Designing a minibinder against a Pseudomonas DUF1311 protein

The surface covered on this target, a DUF1311 domain-containing protein from Pseudomonas, is a mix of helices and loops, with exposed isoleucines and leucines among polar and charged side chains. A helical minibinder of 70 residues lies across it. All structures and binding effects here are model predictions, and experiments might show something different.

Target sequence: MNITKKALIFLLPATLWSIASDAYALDCENIIASAQIDACAKSKKESTDKTLNEIYKKLIIRIKEQYAPDPEMGERYLSKLKNSQRAWITLRDANCELESFLADPSSPAHETLTNNCITKMSRERSAYLDQTQP

Starting binder: MAREFTNDEKDNIIALGRYLLENPESGRRVLASPALRERLASAFRQIIREEPPDSFEGREARRYLAFVEQ

The predicted pose of the binder on its target:
């Protein structure tokens, strides 16, 4: 009796599970299951947070380069930019509490509504910072 | 004609419909408001109009529309 025949059945379920799991996590362009909504909202929020942080850092560098002949003026501009970004974060959090209001804070729906709200606001903020002419 | 929903907006509406169906006490409180009930029903009908009949969003929106109109 070949022991290898019994091992084949044991491997199939793990292989199928891995393939299905990868498809759900990565295919936000074609949502076909409820869990993809939540995973995609989280993934997009994390990606747009990273993009916004990168744009903000590049803007700081661009301001320092542009105001190199007058560094005191550059520092005053950067101080106002920092205050603007803090105020925007406060607004983002308050606004996204409104957008997720109907779902209990512990629910997956509350997290998804919050994450998609953050994604929308972060994309708008990134566009604003990208177009800023200091 | 109403502006089409973005995919994120459809996802939010579907996630909220799922929440109301899965959380009966919270769902009853939300649906006790005629204005919220009608806004939700209108949002689900718009998804049904914009999505192919066999799409995930179309099927879920029809399911949740039936729930909020019961």
């Amino acid at each position: 009796m070949n022991i290898t025949k019994k091992a084949l059945i044991f491997l199939l379920p793990a292989t199928l599970w891995s393939i299905a799991s990868d498809a759900y996590a990565l295919d936000c362009e074609n949502i076909i299951a409820s869990a993809q909504i939540d995973a995609c909202a989280k993934s997009k929020k994390e990606s747009t947070d990273k993009t916004l942080n990168e744009i903000y850092k590049k803007l700081i560098i661009r301001i320092k380069e542009q105001y190199a002949p007058d560094p005191e003026m550059g520092e005053r501009y950067l101080s106002k930019l920092k205050n603007s970004q803090r105020a925007w974060i406060t607004l983002r959090d308050a606004n996204c509490e409104l957008e997720s209001f109907l779902a209990d804070p512990s629910s997956p729906a509350h997290e998804t509504l919050t994450n998609n709200c953050i994604t929308k606001m972060s994309r708008e903020r990134s566009a604003y910072l990208d177009q800023t002419q200091p | 004609m109403a502006r089409e929903f973005t995919n994120d907006e459809k996802d939010n509406i579907i996630a909220l419909g799922r929440y109301l169906l899965e959380n009966p006490e919270s769902g009853r409180r939300v649906l006790a408001s005629p204005a919220l009930r009608e806004r939700l029903a209108s949002a689900f009908r718009q998804i049904i109009r914009e999505e192919p009949p066999d799409s995930f969003e179309g099927r879920e929106a029809r399911r949740y529309l039936a729930f909020v109109e019961q």

Each mutant is built on the incumbent, the best binder so far, and compared with it. Residues belong to the binder unless marked as the target's.

A15, in helix 1, rests against target A109. Is A15→Y something I'd regret ordering? Probably; predicted binding gets far worse. No reliable pose emerges, which suggests that a space suited to a methyl group cannot take a tyrosine ring.

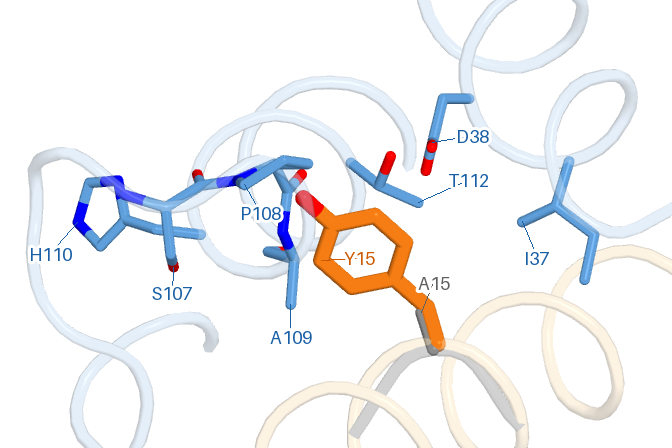
A15→Y on the earlier design's pose near target A109 and T112, with the old side chain gray, the new one orange and target residues blue. In every panel, a dashed line is a polar contact in that particular model; the discussion ignores those that don't recur across predictions.

L16 touches target L102, while R18 hydrogen-bonds to the backbone of target S34 and forms a salt bridge with target D38. Is binding better after L16→T and R18→Y, or not? It is predicted to be much worse. The binder has no convincing placement; losing hydrophobic bulk, the charge pair or both could explain it.

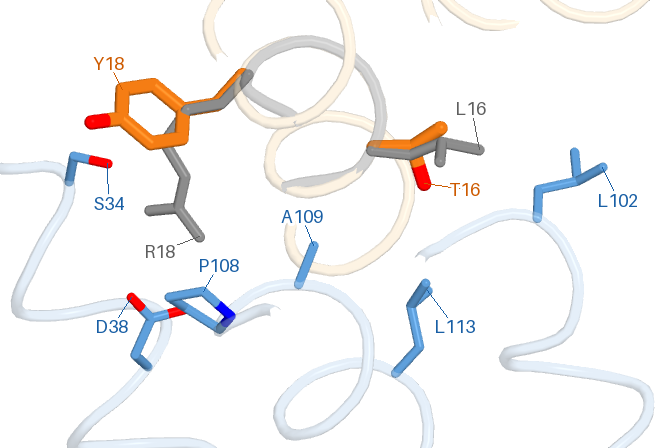
L16→T and R18→Y on the earlier pose, near target L102, S34 and D38.

I14 lies against target I37. Would you keep the I14→R mutant or drop it? Drop it; modelled binding suffers badly. Arginine still reaches target I37 and A15 gains target T112, but F56 loses target I37 and V30 loses target L102. A charged group probably suits this greasy spot poorly.

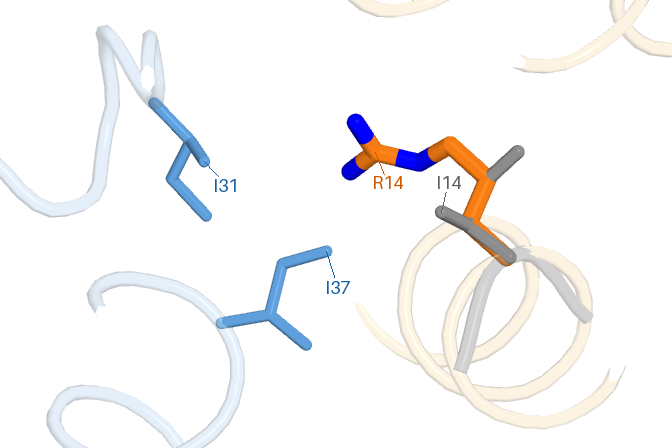
I14→R beside target I31 and I37.

D11 also touches target I37, and R18 holds target S34 and D38. Would I regret ordering D11→Y with R18→Y? Probably; computed binding falls steeply. The pose is uncertain. Crowding by the rings and the missing positive charge are both plausible causes.

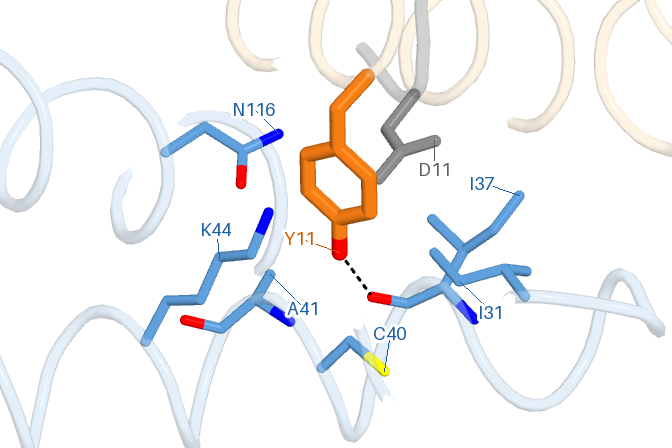
D11→Y near target I37, A41 and K44.

L16 meets target L102, and F56, in helix 4, spreads over target I31, I32, A33, S34 and I37. Is binding better after L16→E and F56→T? No, the prediction is far worse, with no dependable pose. Both edits put polar groups against largely nonpolar surface, so either may be responsible.

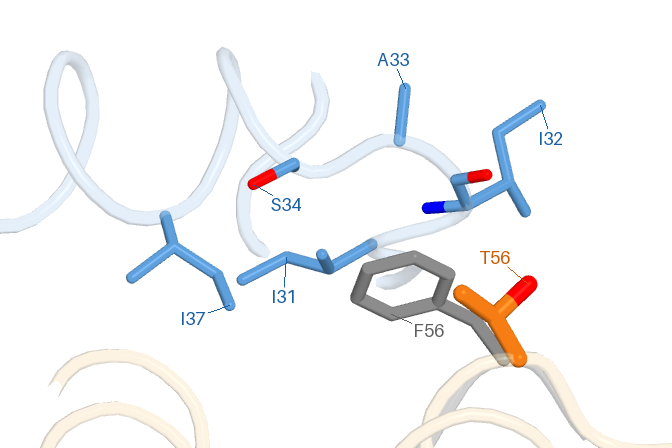
F56→T on the earlier pose, beside target I31 to S34 and I37.

D8 pairs with target K44 and touches target N116, while L36, in helix 3, leans on target L102. Would you keep D8→P with L36→Q? Drop it; predicted binding suffers greatly, and the binder's position is unresolved. Proline removes a charge and may distort helix 1, while glutamine is probably a poor partner for leucine.

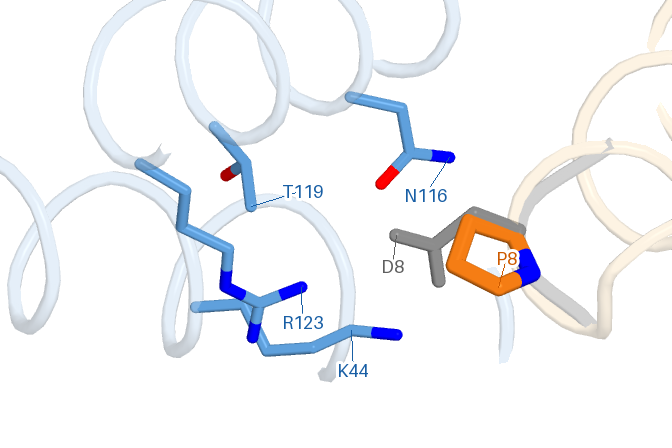
D8→P on the earlier pose, near target K44, N116 and R123.

D11 sits against target I37. Y19 touches target A103, D104, S107 and A109, hydrogen-bonding to that aspartate's backbone. Are D11→A and Y19→H edits I'd regret ordering? No, they improve predicted binding, and this mutant becomes the incumbent. H19 keeps the backbone bond, and both H19 and S26 now bond to the side chain of target D104. A11 only grazes target I37 and N116, while N12 stops packing against target N116 and V30 leaves target L102. The added hydrogen bonds may help, as may removing a charge beside an isoleucine, but the two edits cannot be separated.

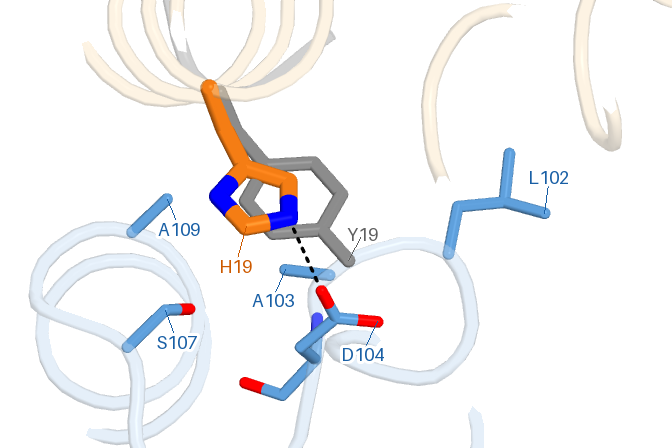
Y19→H near target A103, D104 and A109.

I14 and L16 cover target I37 and L102 respectively. Is binding better after I14→V and L16→S, or not? It is computed to be much worse, and no trustworthy pose appears. The shorter side chains probably leave hydrophobic surface poorly covered.

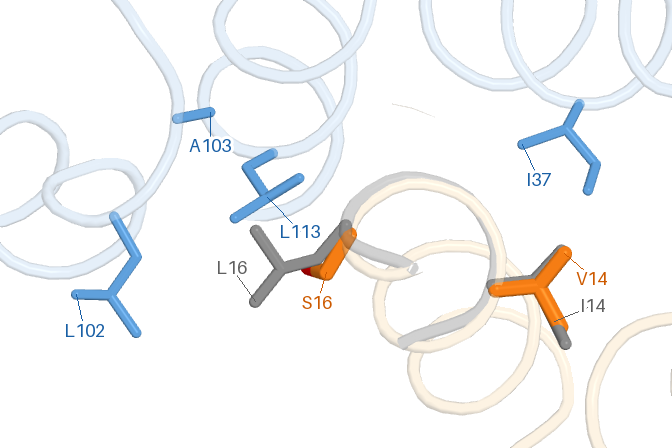
I14→V and L16→S on the earlier pose, near target I37 and L102.

D8 and R18 form salt bridges with target K44 and D38 respectively. Would you keep or drop D8→N with R18→Y? Drop it; expected binding falls sharply. The binder shifts, putting N8 against target K120 and Y18 against target S34 and I37. H19 now bonds to target D38, and I14 and A15 lose their contacts with target I37 and A109. The two charge pairs may have helped hold helix 1 in register.

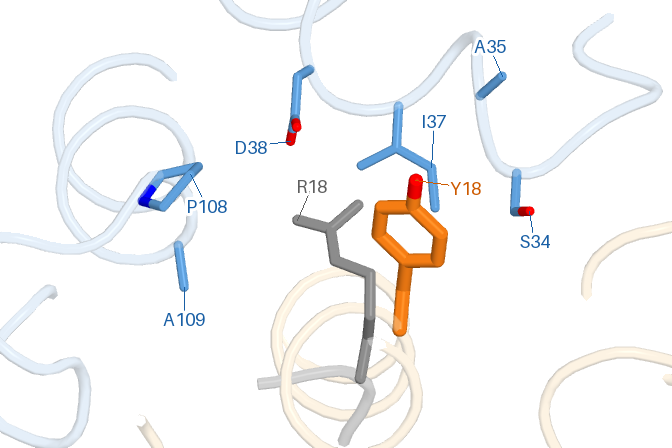
R18→Y near target S34, I37 and D38.

H19 and, from helix 2, S26 both hydrogen-bond to target D104. Would I regret ordering H19→K with S26→R? Probably; modelled binding is far poorer, with no settled pose. Positive charges look attractive beside an aspartate, but flexible lysine may fail to reproduce the packing and bonding geometry of histidine's ring.

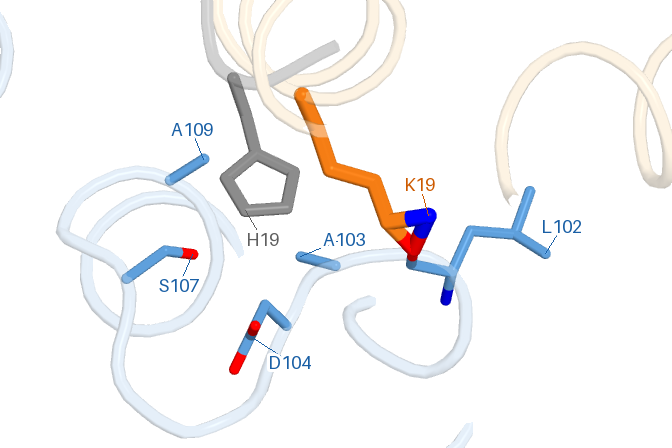
H19→K near target A103, D104 and S107.

N12 touches target L113 and hydrogen-bonds to target N116. Is binding better after N12→S, or not? Better, yes, by prediction, and the edit is carried forward. Serine keeps both contacts, and D8 trades its packing against target N116 for a backbone hydrogen bond. The smaller side chain may let the helix seat more comfortably.

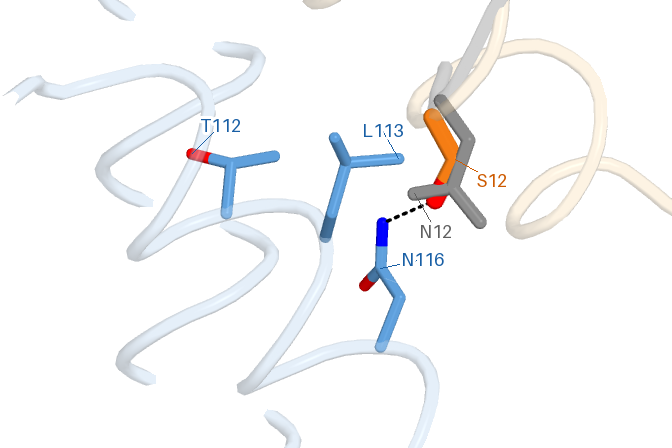
N12→S beside target T112, L113 and N116.

H19 bonds to target D104, and F56 covers the patch from target I31 to I37. Would you keep H19→V with F56→Y? Drop it; computed binding suffers severely. No clear pose is available to inspect, but valine cannot make histidine's side-chain hydrogen bonds, and tyrosine's hydroxyl may fit the patch badly.

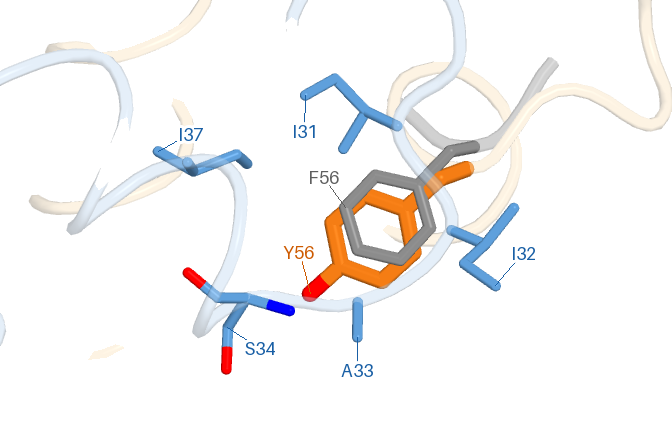
F56→Y beside target I31 to S34 and I37.

S26 makes a hydrogen bond to target D104. Is S26→R alone something I'd regret ordering? Not really; predicted binding is about the same, and the incumbent stays. Arginine forms a salt bridge with target D104 and bonds to the backbone of target F101 and L102. The cost of ordering and desolvating a long side chain may cancel these gains. This also points to H19→K as the likelier problem in the earlier pairing.

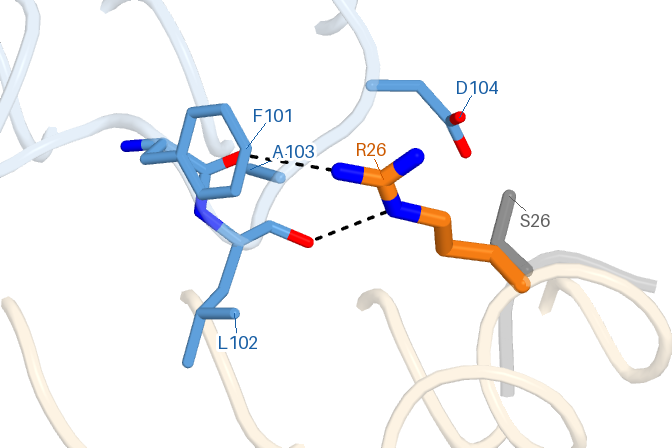
S26→R near target F101, L102 and D104.

N7, in helix 1, has no lasting target contact, and E57, in helix 4, only brushes target I31. Is binding better after N7→I and E57→L? Yes, it is predicted to improve, and both edits join the incumbent. I7 settles against target I31 and L57 skims target I31 and I37, although A15 loses target A109 and F56 loses target I37. Extra hydrophobic cover is a likely reason, but neither edit is tested alone.

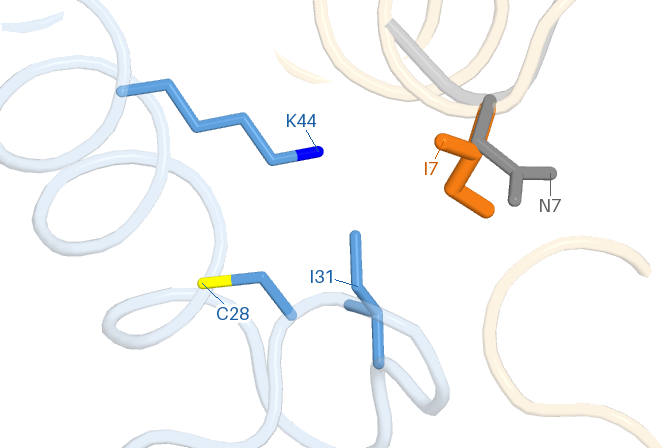
N7→I near target C28, I31 and K44.

A11 now rests on target I37, and R18 bonds to target S34 and D38. Would you keep or drop A11→F with R18→G? Drop it; modelled binding is far weaker. F11 reaches target I31 and I37, but I7 loses target I31 and G18 makes no stable contact. The ring may displace I7, while glycine gives up arginine's bonds and may loosen the helix.

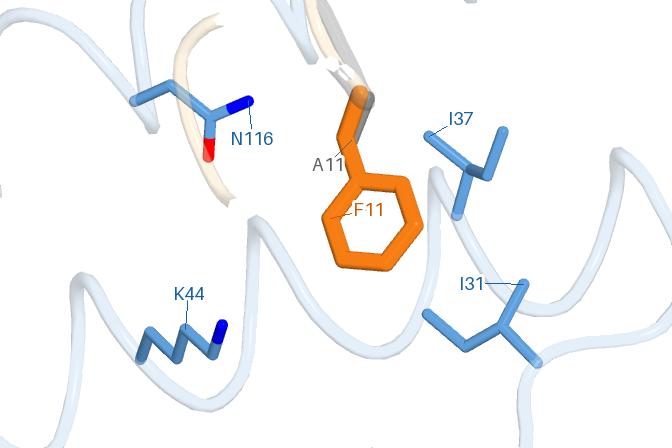
A11→F near target I31 and I37.

D8 now forms salt bridges with both target K44 and R123. Would I regret ordering D8→K? Probably; predicted binding gets much worse. Lysine touches target N116 and T119, but the bridges are gone, and reversing the charge likely turns attraction into repulsion.

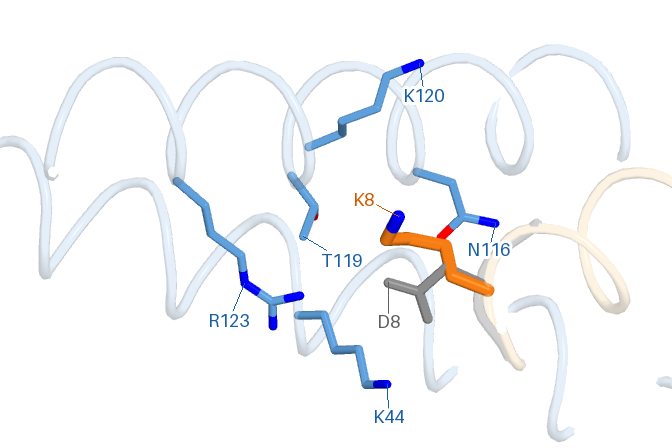
D8→K among target K44, N116, T119 and R123.

A2 lies in a loop and has no regular contact with the target. Is binding better after A2→S, or not? Not better; the prediction is essentially unchanged, so alanine stays. Serine makes no steady contact either, as expected away from the interface.

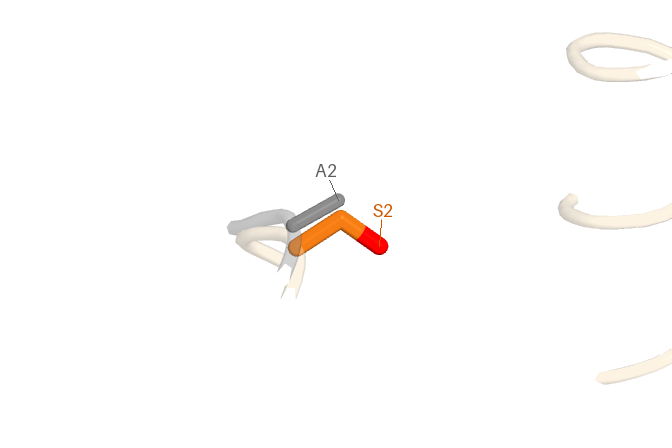
A2→S, with no target residue close enough to draw.

The best design overall carries N7→I, D11→A, N12→S, Y19→H and E57→L. It is predicted to bind far better than the start, with a confidently modelled interface.

Final binder: MAREFTIDEKASIIALGRHLLENPESGRRVLASPALRERLASAFRQIIREEPPDSFLGREARRYLAFVEQ

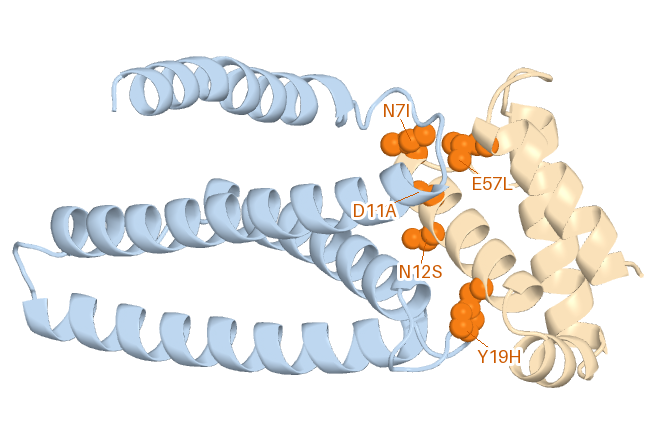
The final complex, with the target pale blue, the binder pale orange and side chains that differ from the start as orange spheres.

The predictions favor a binder whose first helix carries most of the interface, with hydrophobic side chains over two patches. I7, A11, I14 and F56 cover the patch around target I31 and I37, while L16, V30 and L36 gather around target L102. Complementary charges flank them: an acid at position 8 for target K44 and R123, and arginine at 18 for target S34 and D38. Small residues suit positions 12 and 15, with serine at 12 bonding to target N116. H19 and S26 supply hydrogen bonds to target D104, and position 26 also tolerates arginine.

The clearest things to avoid, according to the predictions, are lysine at 8, arginine at 14 and a bulky ring at 15. Polar replacements for L16, L36 or F56, and the loss of R18 or H19, also look unfavorable, though that evidence comes only from paired edits.